# Minibinder variants against ribosome-binding factor A

A lysine on the last helix of ribosome-binding factor A from Atribacterota gave this site its mixed character, offering both a charged tip and a greasy stem beside a stripe of aliphatic side chains. All structures and effects described here were predicted, and no binding measurements were involved.

Target sequence: MKSYRSQRLAELIKREIATMVLSDAADPRIKRMTITHVNITPDLKIARIFVTFPGNKNEVEESFQALLKASRFIRSHISQNIRIRYMPEIEFIYDTSLEKAYQVIDLINQIGRKNGS

Starting binder sequence: MGREEEERLIRENTESMRADFKELRKLVKAGDAKRAKKLMEEIIAKYLNNKYIDREEYYDYLDDMIEVSKEKLNQ

This is the structural model for those sequences.
Amino acid sequence: MKSYRSQRLAELIKREIATMVLSDAADPRIKRMTITHVNITPDLKIARIFVTFPGNKNEVEESFQALLKASRFIRSHISQNIRIRYMPEIEFIYDTSLEKAYQVIDLINQIGRKNGS
Amino acid sequence: MGREEEERLIRENTESMRADFKELRKLVKAGDAKRAKKLMEEIIAKYLNNKYIDREEYYDYLDDMIEVSKEKLNQ
Repeated sequence: MKSYRSQRLAELIKREIATMVLSDAADPRIKRMTITHVNITPDLKIARIFVTFPGNKNEVEESFQALLKASRFIRSHISQNIRIRYMPEIEFIYDTSLEKAYQVIDLINQIGRKNGS
Repeated sequence: MGREEEERLIRENTESMRADFKELRKLVKAGDAKRAKKLMEEIIAKYLNNKYIDREEYYDYLDDMIEVSKEKLNQ
């Protein structure tokens, strides 16, 4: 069960990243990022930030790599704008649920081609 | 927002998700690809960023739909 403190911290981190991504300074490759959820360990030392990007496989990979390279900058931005005693380490994780969802759509398309293409 | 309201939102959104996947499963089994695709796109829009659903259950439904769709293709 998530603690109230970890839930509140997760909400603050999500909001601050969303604000930063909308700024003019954000790398164009990461401006289209969507944060699906934030999972913070019970000891508050690690924040796992689950993300998706629009586009094809290559575009998603390029965007995710750009995000990983920017992770120290993003952590620094968050720590400057959130009043917290400790800033957790951040880990960006690609949310595989979107890939699964597109796989379902692709299979549905194949069913449509088979039935009456 | 209080704990009771948040718990209600979780229940309501989770039940909505379950109903959507039940309908999607029905459409895929019937071979209604057009309606199934539209519904799947709506599911993504509703639940990708929805903090009121059980994320593990959502992932399980996606896996189920992958298997159901593969089974339909092999008929």

That lysine, target Lys100, lay against binder helix 3, while helix 2 covered target Ala101, Val104, Ile105 and Ile108. Each variant was made from the best binder so far, the parent sequence, and compared with it.

## 1. p.Ala36Tyr, p.Arg55His and p.Asp63Gln

Binder Ala36 in helix 2 rested on target Ile108. In helix 3, Arg55 grazed target His37, Asp95 and Ser97, and Asp63 formed a salt bridge with target Lys100. The calculation had no real preference, so the parent sequence stayed.

Tyr36 also reached target Ile111, while His55 and Gln63 hydrogen-bonded to target His37 and Lys100, respectively. Losing the salt bridge, and binder Val28's contact with target Ile108, may have offset these additions.

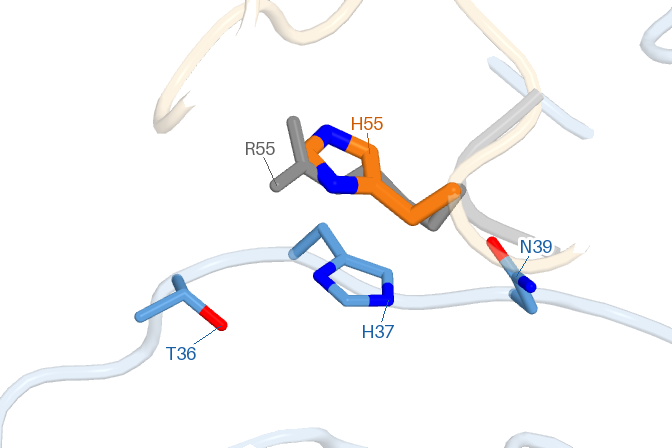
The p.Arg55His site near target Thr36, His37 and Asn39, with the old binder overlaid on the new pose (old side chain gray, new orange, target blue). Here and below, any dashes link polar atoms that lie close in one sampled model; some don't hold up in repeat predictions, and the text doesn't count them.

## 2. p.Tyr58Met, p.Leu62Ile and p.Ile66Ser

Along binder helix 3, Tyr58 met target Ser97, Leu62 covered target Ser97, Lys100 and Ala101, and Ile66 met target Lys100 and Gln103. This variant was neither favored nor disfavored and was set aside.

Met58 found no stable partner, Ile62 kept only target Lys100, and Ser66 brushed target Val104 and Leu107. The contacts did not explain why thinner packing was tolerated.

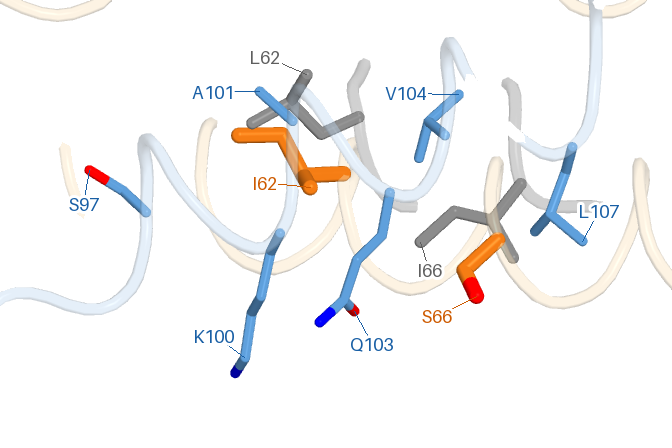
Mutations p.Leu62Ile and p.Ile66Ser opposite target Lys100, Gln103, Val104 and Leu107.

## 3. p.Leu48Lys

Leu48, in the binder loop before helix 3, skimmed target Thr36 and Ser97. The calculation was indifferent to lysine, and leucine remained.

Lys48 only grazed target Leu98, although binder Glu56 gained a salt bridge to target Arg48. One marginal contact had apparently replaced another at position 48.

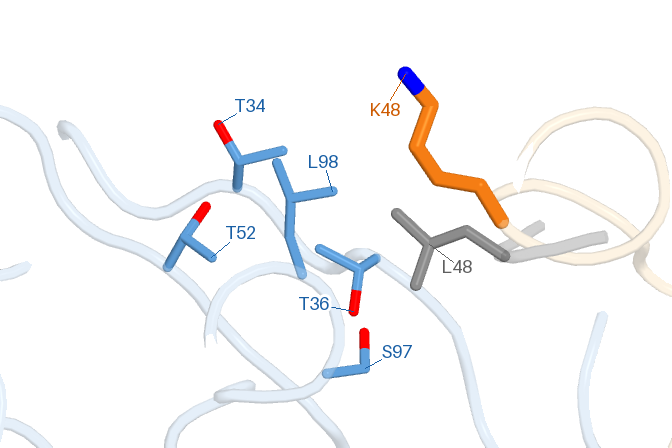
Mutation p.Leu48Lys near target Thr36, Ser97 and Leu98.

## 4. p.Leu48Gln and p.Ser69Ala

The same lightly engaged leucine changed along with binder Ser69, which lay in helix 3 against target Leu107. The pair came out level with the parent sequence and was not kept.

Gln48 hydrogen-bonded to target Ser97 and leaned on target Leu98, while Ala69 preserved the serine's packing. The salt bridge from binder Lys51 to target Glu11 disappeared, perhaps cancelling a gain.

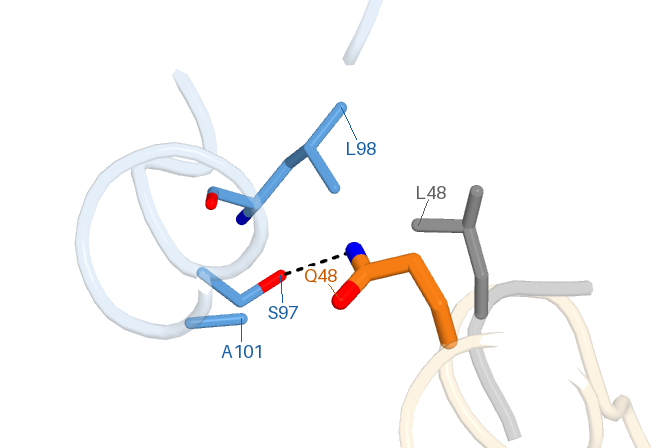
An overlay for p.Leu48Gln beside target Ser97, Leu98 and Ala101.

## 5. p.Ala33Gln, p.Ala36Ile and p.Leu62Val

Both helix 2 alanines touched target Ile108, and binder Leu62 spanned target Ser97, Lys100 and Ala101. The calculation disfavored this combination, and it was dropped.

Gln33 and Ile36 still met target Ile108, but Val62 reached only target Lys100. Binder Gly31 lost its backbone hydrogen bond to target Asn115, and binder Glu6 approached the like-charged target Glu11. Since isoleucine at 62 had shed the same contacts in variant 2, lost packing there seemed an incomplete explanation.

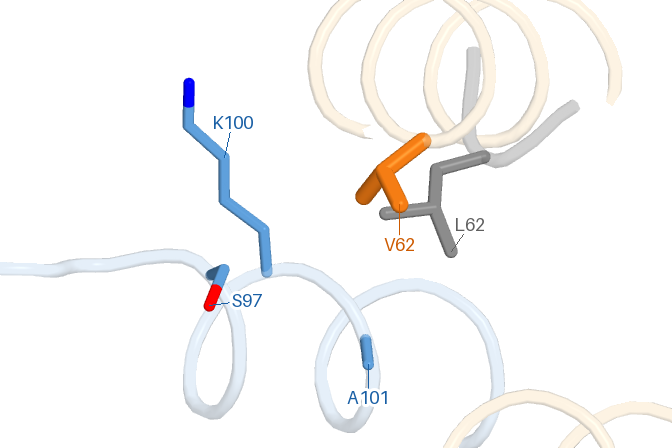
Mutation p.Leu62Val facing target Ser97, Lys100 and Ala101.

## 6. p.Glu6Thr, p.Leu48Gln and p.Ile53Val

Binder Glu6 in helix 1 and Ile53 in the loop had no stable target contacts, and Leu48 only skimmed target Thr36 and Ser97. This variant was favored by the calculation and became the parent sequence.

Thr6 settled against target Tyr4 and Gln7, Gln48 again hydrogen-bonded to target Ser97, and Val53 brushed target Lys2, His37 and Asn39. Binder Glu7 and Ile10 also engaged the target's N-terminal end. Removing a carboxylate near target Glu11 may have helped helix 1 settle, but no mutation was isolated, and Gln48 had already appeared in a neutral variant.

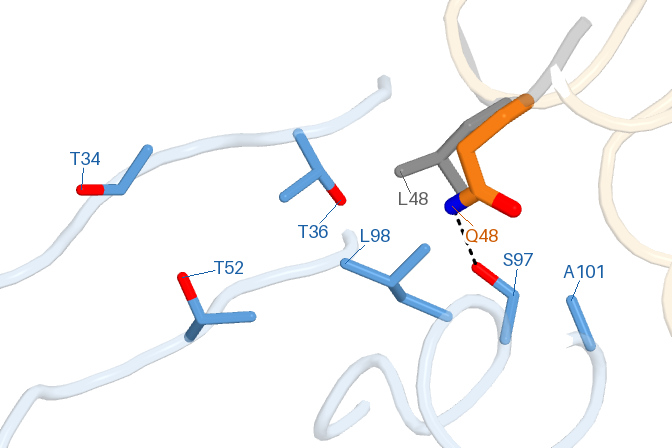
Mutation p.Leu48Gln among target Thr36, Ser97, Leu98 and Ala101.

## 7. p.Arg55Glu

Binder Arg55 now lay on target His37 and Phe50, with a salt bridge to target Asp95, a hydrogen bond to Ser97 and a backbone hydrogen bond to Asn39. Reversing its charge made little difference to the calculation, so arginine stayed.

Glu55 kept target His37 and paired with target Lys2, which plausibly compensated for the lost bonds.

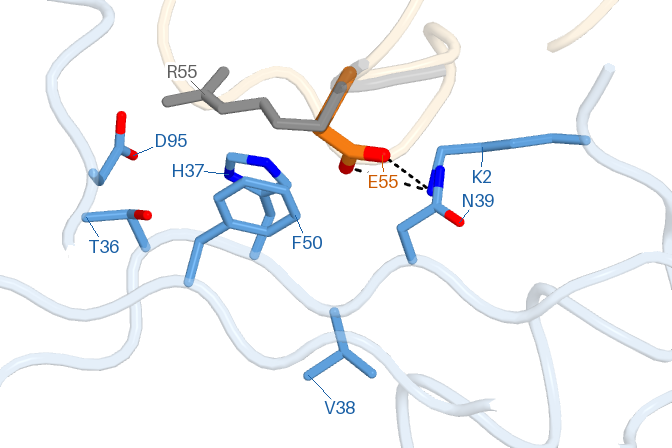
Mutation p.Arg55Glu with target Lys2, His37, Phe50 and Asp95.

## 8. p.Tyr58Phe

Binder Tyr58 leaned on target Ser97. Neither ring was favored over the other, and the parent sequence stood.

Phe58 made the same contact, suggesting that the hydroxyl contributed little.

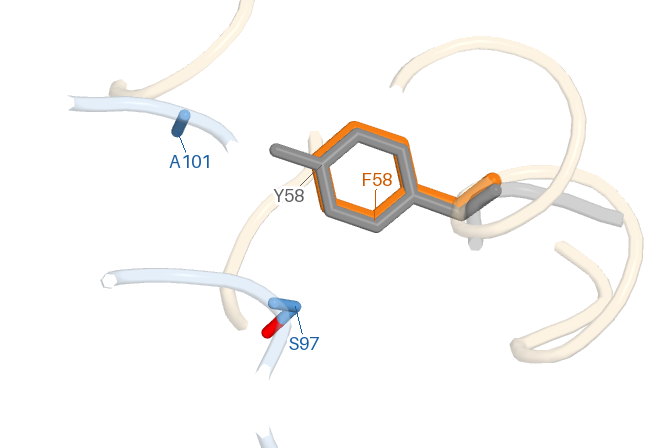
Mutation p.Tyr58Phe beside target Ser97 and Ala101.

## 9. p.Met1Pro and p.Arg55Leu

The binder's terminal Met1 grazed target Tyr4, while Arg55 held its polar network beside target His37 and Phe50. The calculation favored the pair, and both were carried forward.

Pro1 remained peripheral. Leu55 gave up the polar bonds but stayed against both rings, and binder Tyr59 gained contact with target Thr96. Leucine may have covered this strand surface without the cost of desolvating a charge, although a contribution from proline could not be excluded.

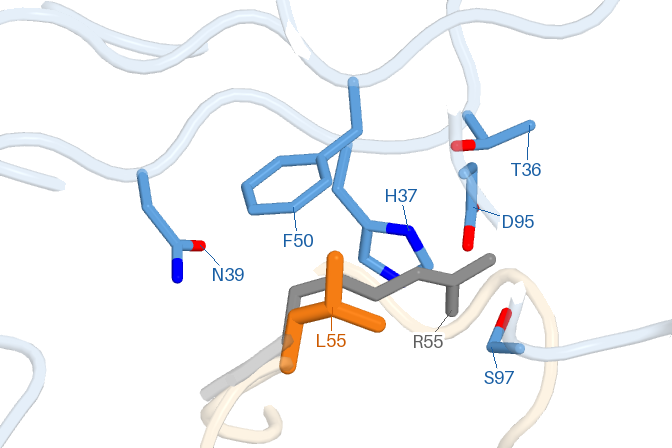
Mutation p.Arg55Leu near target His37, Asn39, Phe50 and Asp95.

## 10. p.Arg3Glu and p.Lys51Pro

Binder Arg3 in helix 1 lay on target Tyr4, and loop residue Lys51 made a backbone hydrogen bond to target Gln7 and a salt bridge to target Glu11. The result was essentially a tie, and neither mutation was retained.

Glu3 kept the packing and Pro51 the backbone bond. The lost salt bridge was perhaps worth little, or was balanced by a stiffer loop.

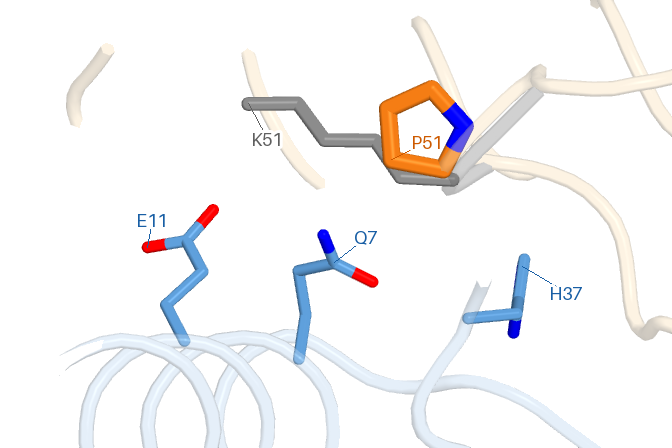
Mutation p.Lys51Pro near target Gln7, Glu11 and His37.

## 11. p.Tyr59Leu

From binder helix 3, Tyr59 contacted target Phe50, Thr96, Ser97 and Lys100, hydrogen-bonding to target Asp95 and the backbone of Thr96 and Ser97. Leucine was favored by the calculation and entered the parent sequence.

Leu59 touched only target Ser97, while binder Asp63 added packing against target Lys100. Contacts alone did not explain the preference. Possibly the smaller residue, a good helix former, let helix 3 sit with less strain.

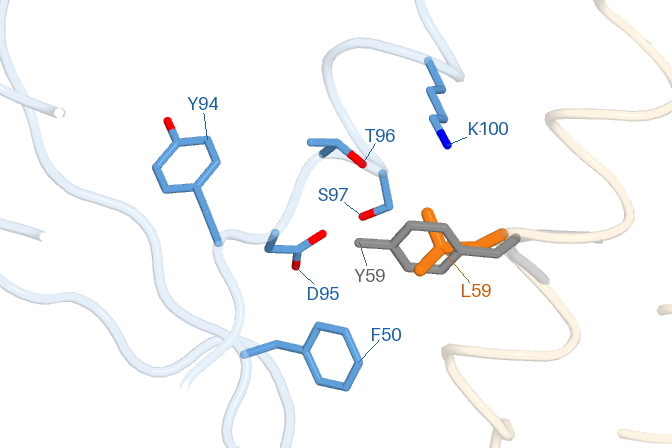
Mutation p.Tyr59Leu among target Phe50, Asp95, Thr96, Ser97 and Lys100.

## 12. p.Ala33Trp and p.Met65Val

Binder Ala33 by now rested on target Ile111, and Met65 in helix 3 on target Val104. The calculation leaned neither way, leaving the parent sequence intact.

Trp33 met target Gly112 instead, Val65 kept target Val104, and binder Ile66 joined it there. Packing seemed merely to have been redistributed.

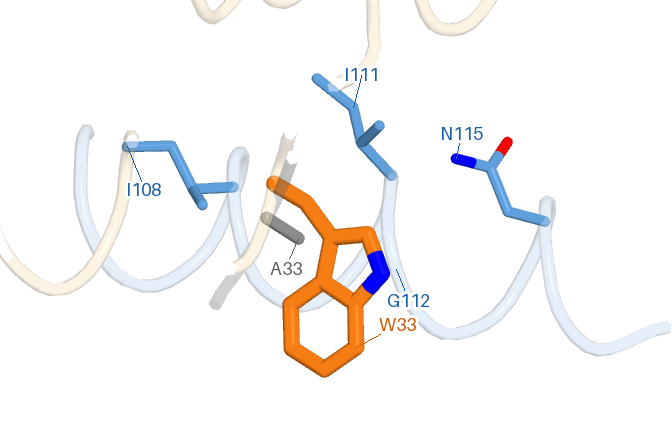
Mutation p.Ala33Trp near target Ile108, Ile111 and Gly112.

## 13. p.Ala36Leu and p.Lys72Tyr

Binder Ala36 touched target Ile108, and Lys72, late in helix 3, touched target Ile111. Neither favored nor disfavored, this variant went no further.

Both contacts survived, and Tyr72 added a hydrogen bond to target Asn115 and a backbone one to Lys114. Losses elsewhere, including binder Leu73's backbone bond to that lysine, probably evened the balance.

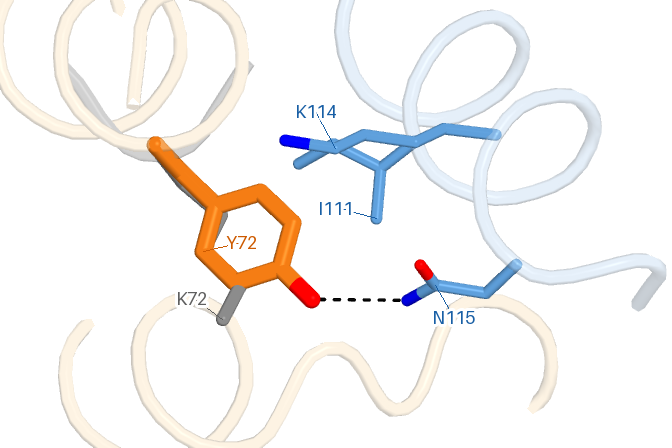
Mutation p.Lys72Tyr beside target Ile111, Lys114 and Asn115.

## 14. p.Ile44Ala

Ile44 in binder helix 2 covered target Ala101. Shortening it left the ranking about the same, and isoleucine was kept.

Ala44 had no lasting target contact, which suggested that binder Met40 and Leu62 covered this spot adequately.

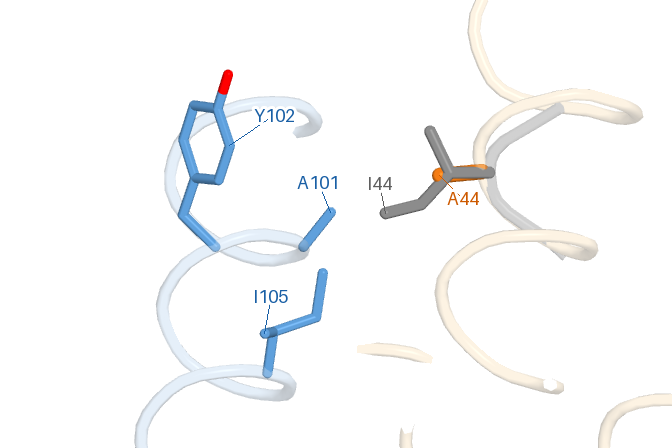
Mutation p.Ile44Ala opposite target Ala101, Tyr102 and Ile105.

## 15. p.Leu73Met

At the end of binder helix 3, Leu73 met target Gln110 and Ile111 and made a backbone hydrogen bond to target Lys114. The calculation found little to choose between the residues, so leucine stayed.

Met73 kept everything and also lay against that lysine, a contact perhaps too peripheral to matter.

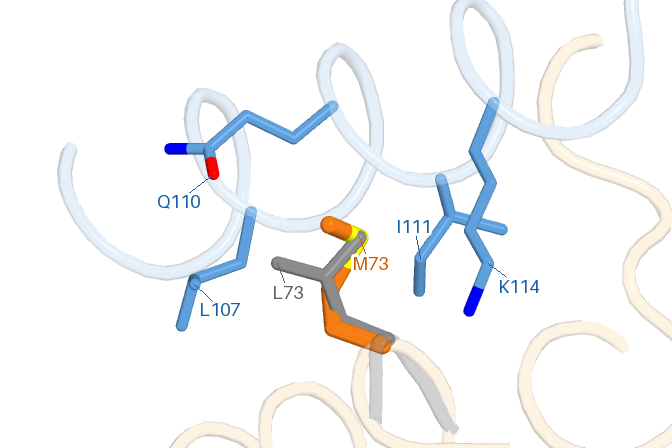
Mutation p.Leu73Met with target Gln110, Ile111 and Lys114.

## 16. p.Asp63Tyr

Binder Asp63 both pressed against target Lys100 and paired with its charge. Tyrosine was disfavored by the calculation and discarded.

Tyr63 lay instead on target Gln103, Val104 and Leu107, and contacts shifted along binder helices 1 and 2. Uncharged glutamine had been tolerated in variant 1 while still bonding to the lysine, so the likely cost was abandoning that partner or accommodating a bulky ring.

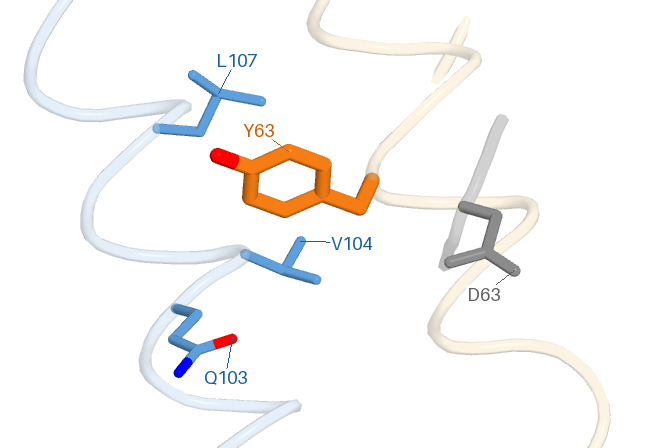
An overlay for p.Asp63Tyr against target Gln103, Val104 and Leu107.

## What the predictions favored

Variant 11 was the best overall, ranking far above the start with a confidently predicted interface. It carried p.Met1Pro, p.Glu6Thr, p.Leu48Gln, p.Ile53Val, p.Arg55Leu and p.Tyr59Leu.

Final binder sequence: PGREETERLIRENTESMRADFKELRKLVKAGDAKRAKKLMEEIIAKYQNNKYVDLEEYLDYLDDMIEVSKEKLNQ

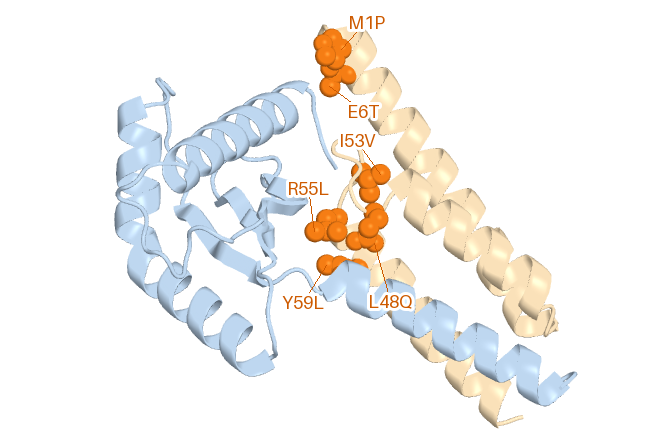
The final complex, with the target pale blue, the binder pale orange and side chains that differ from the start as orange spheres.

The predictions favored a binder that covered the target helix from Ala101 to Ile111 with largely nonpolar side chains, here binder Val28, Ala33, Ala36, Met40, Leu62, Met65, Ile66 and Leu73. Variants with extra bulk at binder positions 33 and 36 brought no advantage.

Near target His37, Phe50 and Ser97, the preferred binder had leucines at 55 and 59 and a hydrogen-bonding glutamine at 48, while a small neutral residue at 6 met target Tyr4 and Gln7. Of these, only Leu59 was tested alone. At binder position 63, the predictions favored keeping a compact polar partner for target Lys100 and avoiding tyrosine. They also argued against combining Gln33, Ile36 and Val62 in the binder, and gave no reason to add hydrogen bonds for their own sake.